Substitutions in an antibody Fv against a peptidase inhibitor I78 family protein

The surface covered by this antibody takes in a helix, a short and largely nonpolar strand, and neighbouring loops rich in charged residues. It belongs to a peptidase inhibitor I78 family protein from Xanthomonadaceae. All structures and binding outcomes here come from computation, and none is measured.

Target sequence: MLSGCISSVGPRVSGSGRCSDESLHWAVGQPANEENMRRISRESGAGLVNPIGPDRSVQKDHRDDRLRVFIDANNVIQAARCE

Starting Fv: VH: QVQLPESGPRLVKPSETLSLTCSVSGESVNNRSIYWTWIRQHPGKGLEWIGNILLSYITKYSPSLKTRLTISIDTSKNQFYLRLNSATAADTAVYYCARYYETVDDSGYYIDLMDVWGQGTTVTVSS VL: DIVMTQSPLSLPVTPGEPASISCRSSQSLLDRSGNNYLDWYLQKPGQSPQLLIYLASNRFSGVPDRFSGSGSGTYFTLKISRVEAEDVGVYYCMQKRRLPLTFGQGTKVEIK

Backbone model:
Amino acid sequence: MLSGCISSVGPRVSGSGRCSDESLHWAVGQPANEENMRRISRESGAGLVNPIGPDRSVQKDHRDDRLRVFIDANNVIQAARCE
Amino acid sequence: QVQLPESGPRLVKPSETLSLTCSVSGESVNNRSIYWTWIRQHPGKGLEWIGNILLSYITKYSPSLKTRLTISIDTSKNQFYLRLNSATAADTAVYYCARYYETVDDSGYYIDLMDVWGQGTTVTVSS
Amino acid sequence: DIVMTQSPLSLPVTPGEPASISCRSSQSLLDRSGNNYLDWYLQKPGQSPQLLIYLASNRFSGVPDRFSGSGSGTYFTLKISRVEAEDVGVYYCMQKRRLPLTFGQGTKVEIK
Repeated sequence: MLSGCISSVGPRVSGSGRCSDESLHWAVGQPANEENMRRISRESGAGLVNPIGPDRSVQKDHRDDRLRVFIDANNVIQAARCE
Repeated sequence: QVQLPESGPRLVKPSETLSLTCSVSGESVNNRSIYWTWIRQHPGKGLEWIGNILLSYITKYSPSLKTRLTISIDTSKNQFYLRLNSATAADTAVYYCARYYETVDDSGYYIDLMDVWGQGTTVTVSS
Repeated sequence: DIVMTQSPLSLPVTPGEPASISCRSSQSLLDRSGNNYLDWYLQKPGQSPQLLIYLASNRFSGVPDRFSGSGSGTYFTLKISRVEAEDVGVYYCMQKRRLPLTFGQGTKVEIK
């Protein structure tokens, strides 16, 4: 019997690239630095990660594979939403 | 006006690393609204998206190339790069850089367009 | 990956006549927001691809009125109402609904 069976699903993009923002509350109030942005991208599972600055408007469009990360003028994350 | 000339060696030997540079003018590579993108065109396969990079650290790679692929940015030179390890004849292609640009269209919708492409550079992988 | 299939692959045309190219996707490109994430490109001889139509039906800036796109879901059409000599080249559809971005095989439009 093999010790520690490991899944052989392969290195495909996990799932459908579908975005989840349920576990991203920690990011609000954090700086939008490399470490945090890599973590938020990884934890969301999103295929697209779009940083949105304070002077950019956004639309009511929707993509189930996109995480929008709203960042204020001080480079602080205000929200991270799958939309 | 944005321009994206590609450069690098035209001949690469099998097993070596294919390395290309995209020199960006008219726009900063450090723009959070632009995914800087590599596309290649193999005569038998048409156009193939390789991957892209945003802000030096948000990268997305084609699953078929992911294990051999690195895309990076040098903000001081306003350039971004493609590095593809362990080249094979299947990597022979015309390589394009392009911008995948987030914008708002005339109707106010947030859209992504791949609107500016480089002129392309041919890389042959052969002994 | 979403597979994109174009038809025809070769399209000889007479100047002044209409042309039509179709593109099918293996999955729906329609999102619940009502957008179809399908773009059309033209690659003229010796040039890089240039954007013609975005989101199935919107002409990109500077693209002549004779180009129009239509369709939804998994089936899309690019039409040229009156082909001109400058319209020769290879036309590609591209889906941007999911990464990786994927292209159709191309349709070569040529005079004759």

Binder residues are marked HC (heavy chain) or LC (light chain), and unmarked residues belong to the target. Numbering runs sequentially along each chain. Each variant is made from, and compared with, the best design so far, called the current lead.

The first variant combines HC Arg32 to Trp with LC Arg32 to Gly, and predicted binding moves downward. In the starting design, HC Arg32 rests against Pro51, while LC Arg32 lies against His62 and hydrogen bonds to it. Glycine has no side chain to do this, and tryptophan is bulkier and stiffer than arginine. The variant has no reliable pose, so either change could be responsible.

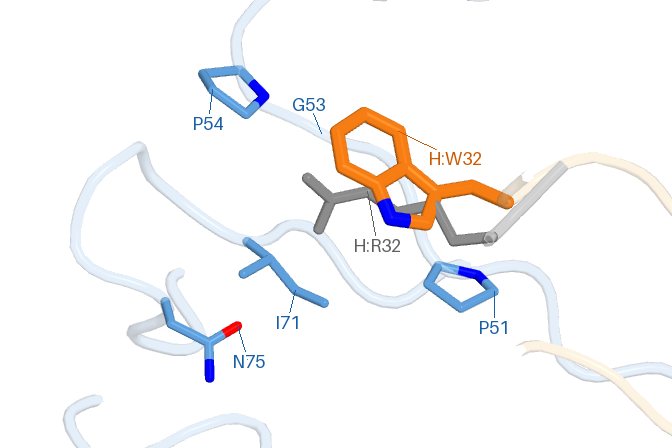
HC Arg32 to Trp near Pro51 and Gly53, with the old side chain gray, the new one orange and target residues blue. Here and below, any dashes link polar atoms that lie close in one sampled model; the text counts only contacts that most of the models share.

With HC Asp112 to Leu, LC Ser33 to Pro and LC Tyr37 to Phe, the Fv is modelled as a poorer binder. Originally, HC Asp112 grazes Leu48, LC Ser33 meets Asp61, and LC Tyr37 lies against Arg63. Proline restricts the backbone and phenylalanine lacks a hydroxyl, either of which might matter beside this polar loop, but the new pose is too uncertain to tell.

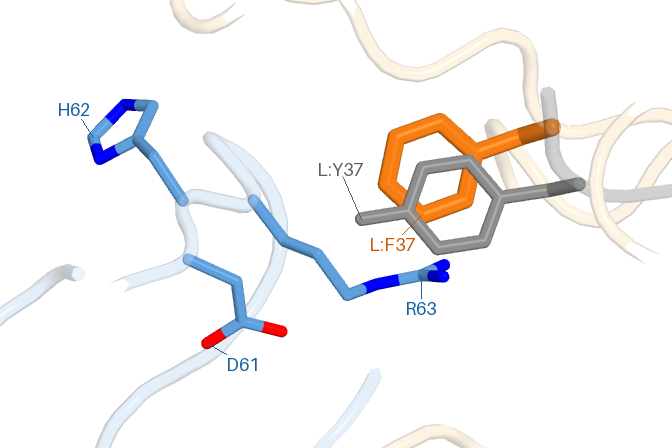
LC Tyr37 to Phe beside Asp61, His62 and Arg63.

HC Tyr57 to Asn is predicted to bind the target worse than the current lead. The tyrosine, in HC CDR2, covers Glu34 and Met37 on the helix. No dependable pose emerges with asparagine, whose small amide probably cannot replace the broad face of the ring.

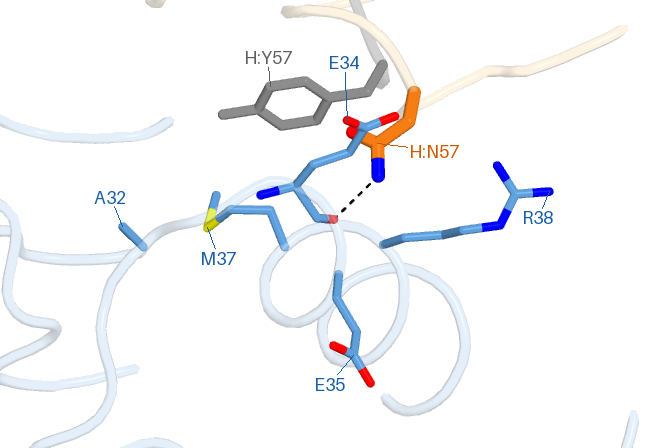
HC Tyr57 to Asn near Glu34, Met37 and Arg38.

Given LC Asp31 to Leu and LC Tyr37 to Ser, the Fv is expected to bind far less readily. LC Asp31 only brushes His62 and Arg63, and LC Tyr37 supports Arg63. Removing both a negative charge and a ring beside that arginine plausibly costs binding, although the unresolved pose leaves this open. The starting design remains the current lead.

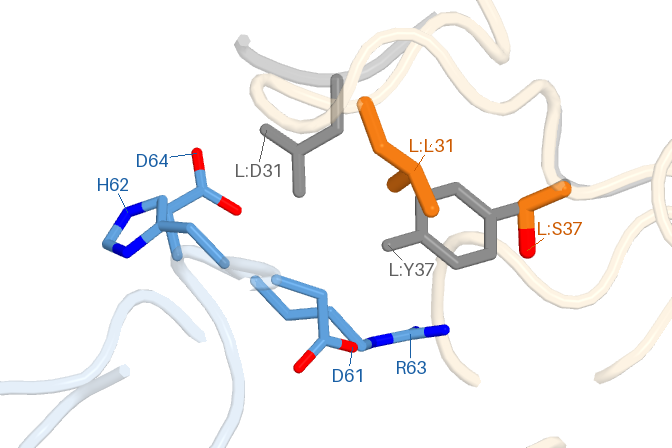
LC Asp31 to Leu and LC Tyr37 to Ser, laid onto the earlier pose near His62 and Arg63.

For HC Ser33 to Tyr with HC Tyr101 to Glu, the computed direction of binding is upward. The serine hydrogen bonds to Arg56. The longer tyrosine instead packs against Arg56 and reaches hydrogen bonds with Asp55 and the Gly53 backbone, while HC Arg32 gains contact with Gly53. HC position 101 has no lasting target contact before or after. The contacts point to HC Tyr33, though the pair is not separated. Both substitutions enter the current lead.

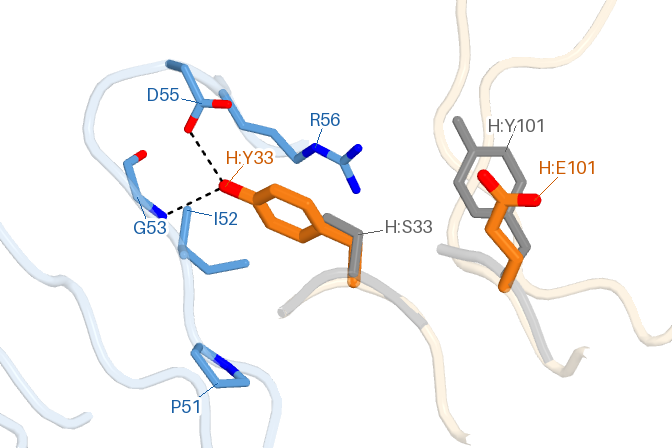
HC Ser33 to Tyr and HC Tyr101 to Glu, with Gly53, Asp55 and Arg56.

HC Arg32 to Ser behaves in the model as a compromised binder. Serine keeps the contact with Pro51 but not with Gly53, and HC Tyr33 loses its hydrogen bond to Asp55. In this pose, the long arginine may help hold HC CDR1 against the target loop.

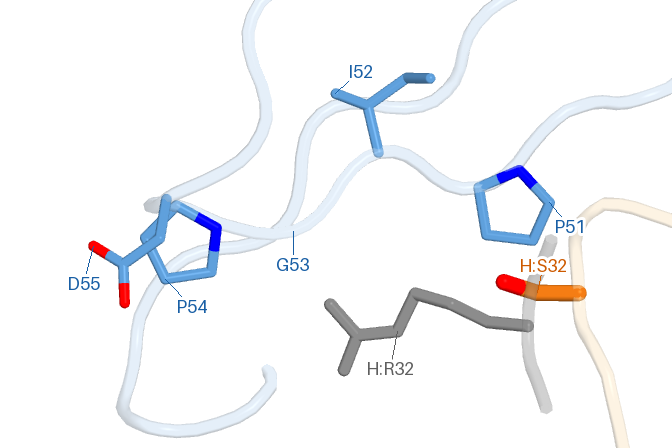
HC Arg32 to Ser near Pro51, Gly53 and Asp55.

The variant with HC Leu54 to Phe and HC Tyr57 to His is a far worse predicted binder than the current lead. The leucine sits against Pro51 and the tyrosine against the helix. Phenylalanine may crowd the first site, and histidine offers less surface at the second, but without a trustworthy pose these remain inferences.

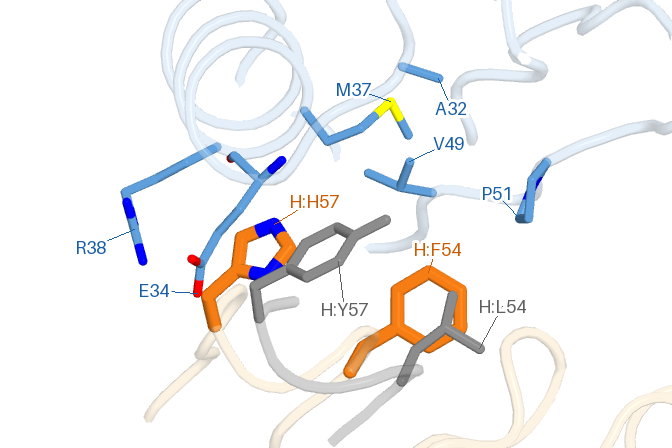
HC Leu54 to Phe and HC Tyr57 to His near Glu34, Met37 and Pro51.

After HC Tyr33 to Arg and HC Tyr35 to Leu, the Fv is computed to bind less readily. HC Arg33 still touches Arg56, but brings like charges together and loses the hydrogen bonds to Gly53 and Asp55. HC Tyr35 hydrogen bonds to the Val49 backbone, whereas leucine merely skims Leu48. HC Tyr57 gains a backbone hydrogen bond with Arg38, apparently too little to compensate.

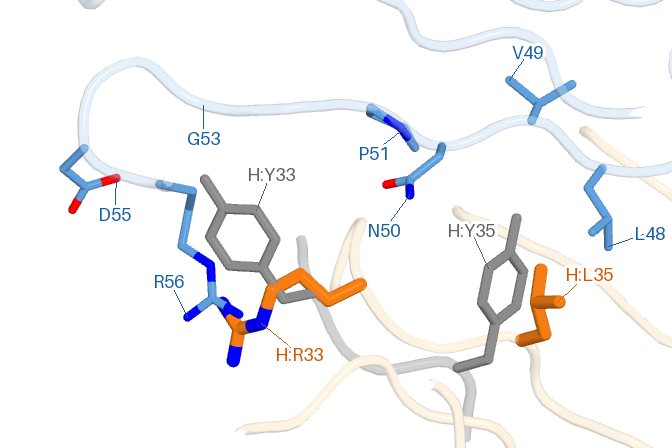
HC Tyr33 to Arg and HC Tyr35 to Leu near Val49, Asp55 and Arg56.

HC Tyr33 to Phe sends predicted binding downward. The ring stays against Arg56, but the hydrogen bonds to Gly53 and Asp55 disappear, as does the contact of HC Arg32 with Gly53. HC Tyr57 again picks up Arg38. Since only a hydroxyl is removed, that group probably helps anchor the loop.

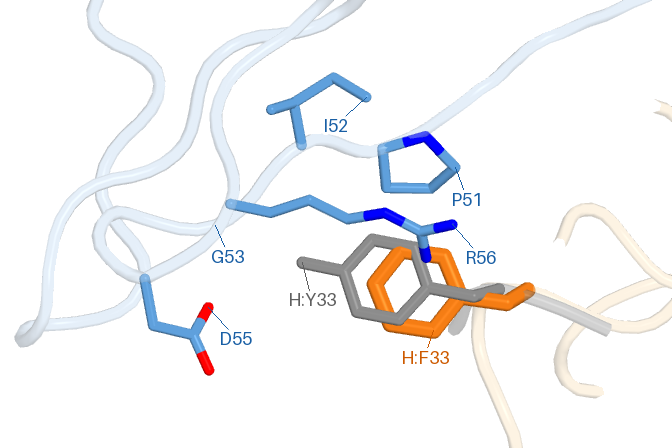
HC Tyr33 to Phe beside Gly53, Asp55 and Arg56.

A variant carrying HC Arg32 to Ser, HC Lys60 to Trp and HC Asp112 to Thr is modelled as an improved binder. The lysine touches Gly47 and hydrogen bonds to Ser41 and the Ala46 backbone. Tryptophan gives up Ser41, keeps the Ala46 bond and spreads over Val13, Gly47 and Val49, a nonpolar patch suited to its large ring. HC Thr112 packs against Leu48, where the aspartate has no stable contact.

The pose also shifts. HC Tyr35 gains Leu48, HC Leu54 moves from Pro51 to Val49, and HC Ser32 and HC Tyr33 both hydrogen bond to Arg56, the tyrosine releasing Gly53 and Asp55. Because HC Ser32 alone is unfavorable, its effect probably depends on its partners, or they outweigh it. All three join the current lead.

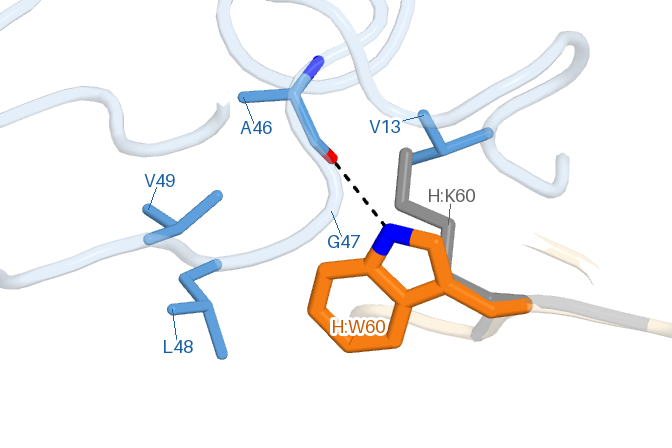
HC Lys60 to Trp near Val13, Ala46, Gly47 and Val49, with the old binder laid onto the new pose.

Combining HC Ser32 to Met, HC Ile58 to Ser and HC Trp60 to Tyr gives a far worse predicted binder. Methionine keeps Pro51 but loses the hydrogen bond to Arg56. Serine scarcely reaches Ser41 and Val49, against which the isoleucine packs. HC Tyr60 keeps Val13 and Gly47 and adds Leu48, but exchanges the Ala46 bond and the packing on Val49 for a bond to the Val49 backbone. The pose shifts, and thinner cover over Val49 is one plausible cause of the decline.

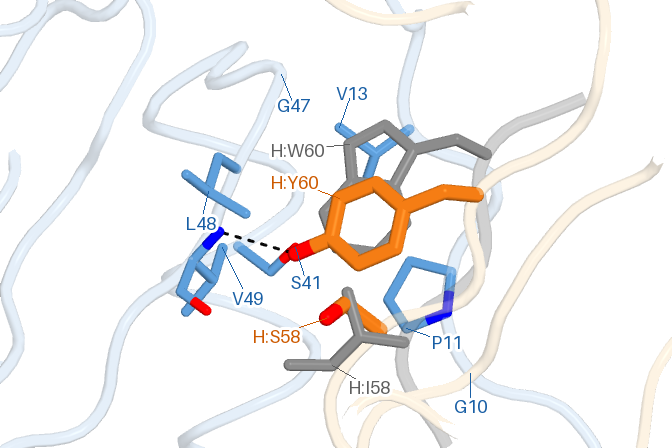
HC Trp60 to Tyr and HC Ile58 to Ser near Val13, Ser41, Gly47 and Val49.

With HC Tyr109 to Leu, the Fv is expected to bind more readily. The tyrosine, in HC CDR3, lies against Asp61, whereas leucine makes no persistent target contact. A salt bridge from HC Glu102 to Arg66 and a backbone hydrogen bond from LC Lys96 to Arg63 also vanish. The contacts do not explain the gain. This variant becomes the current lead.

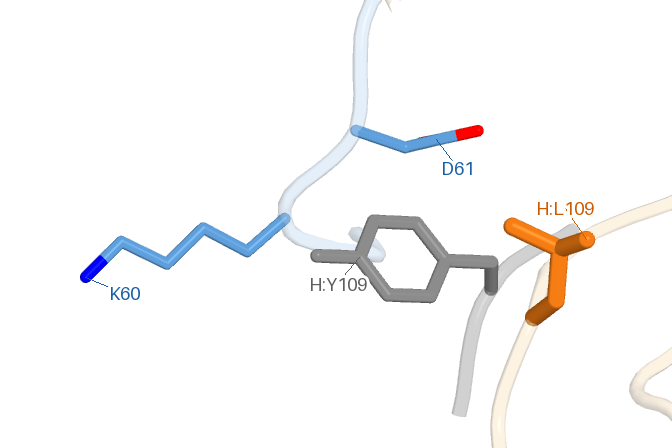
HC Tyr109 to Leu near Lys60 and Asp61.

For HC Tyr35 to Leu alone, computed binding moves sharply downward. Leucine retains the packing against Leu48 but cannot hydrogen bond to the Val49 backbone, and HC Ile58 loses Val49 too. Contacts appear elsewhere with His62, Arg63 and Arg66, yet the result suggests that the hold on the strand matters more.

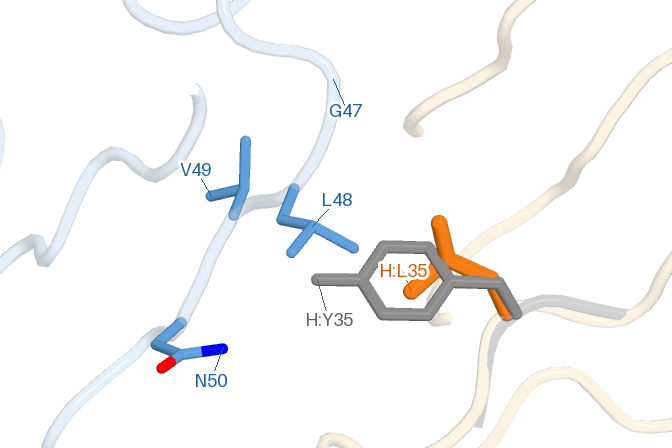
HC Tyr35 to Leu beside Leu48 and Val49.

HC Ser56 to Thr, HC Tyr57 to His and HC Val104 to Ile together behave as a severely compromised binder in the model. HC positions 56 and 104 have at most marginal contacts either way. HC Tyr57 now spans Glu34, Met37 and Arg38, with a backbone hydrogen bond to Arg38, and histidine keeps only Glu34. HC Tyr33 gains Asn50 and Pro51, but HC Leu54 and HC Ile58 leave Val49, and HC Ser32 releases Arg56. The smaller ring is the likeliest cause, though it is not isolated.

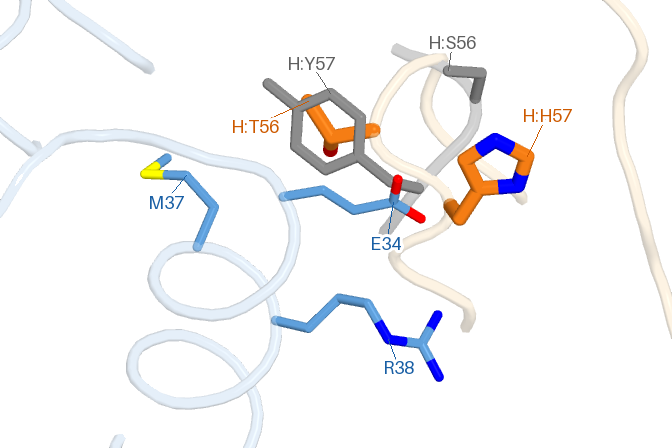
HC Tyr57 to His and HC Ser56 to Thr near Glu34, Met37 and Arg38.

HC Tyr57 to Arg is predicted to bind far worse than the current lead. Arginine might seem a partner for Glu34, but it removes the ring from Met37 and places a positive charge near Arg38. The model finds no convincing pose, consistent with a preference for tyrosine here.

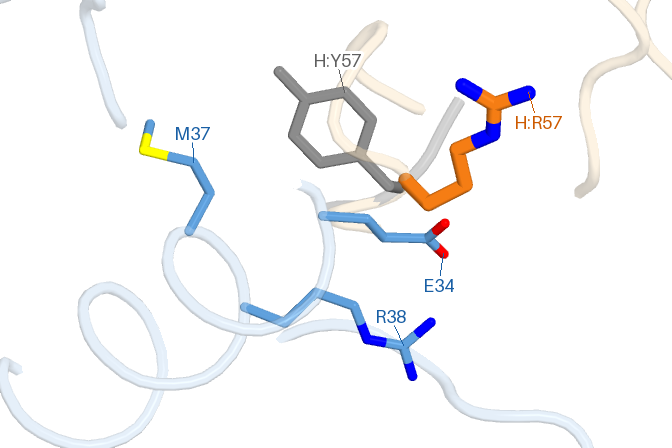
HC Tyr57 to Arg near Glu34, Met37 and Arg38.

The best design overall therefore carries HC Arg32 to Ser, Ser33 to Tyr, Lys60 to Trp, Tyr101 to Glu, Tyr109 to Leu and Asp112 to Thr, with the light chain unchanged. Its interface is confidently modelled, and its predicted binding is far better than that of the starting design.

Final Fv: VH: QVQLPESGPRLVKPSETLSLTCSVSGESVNNSYIYWTWIRQHPGKGLEWIGNILLSYITWYSPSLKTRLTISIDTSKNQFYLRLNSATAADTAVYYCARYEETVDDSGLYITLMDVWGQGTTVTVSS VL: DIVMTQSPLSLPVTPGEPASISCRSSQSLLDRSGNNYLDWYLQKPGQSPQLLIYLASNRFSGVPDRFSGSGSGTYFTLKISRVEAEDVGVYYCMQKRRLPLTFGQGTKVEIK

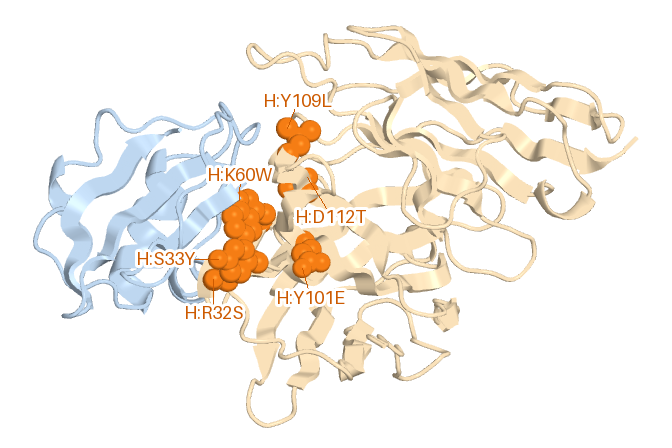
The final complex, with the target pale blue, the binder pale orange and side chains that differ from the start as orange spheres.

The predictions favor a binder that covers the strand around Leu48 and Val49 with nonpolar surface, supplied by HC Leu54, Ile58, Trp60 and Thr112, and that hydrogen bonds to the exposed backbone there through HC Tyr35 and Trp60. They favor tyrosine at HC 57 against the helix, and tyrosine at HC 33 with HC Ser32 alongside in the final pose, both bonding to Arg56. At HC 109, leucine is preferred to tyrosine. On the charged loop, LC Tyr37 supports Arg63, while LC Arg97 and Arg98 form salt bridges with Asp64, although these arginines are never varied and lie near the like charge of Arg18.

The predictions argue against asparagine, arginine and probably histidine at HC 57, leucine at HC 35, and phenylalanine at HC 33. On the weaker evidence of combined substitutions, they also discourage a positive charge at HC 33, smaller side chains at HC 58 and HC 60, and replacing LC Tyr37.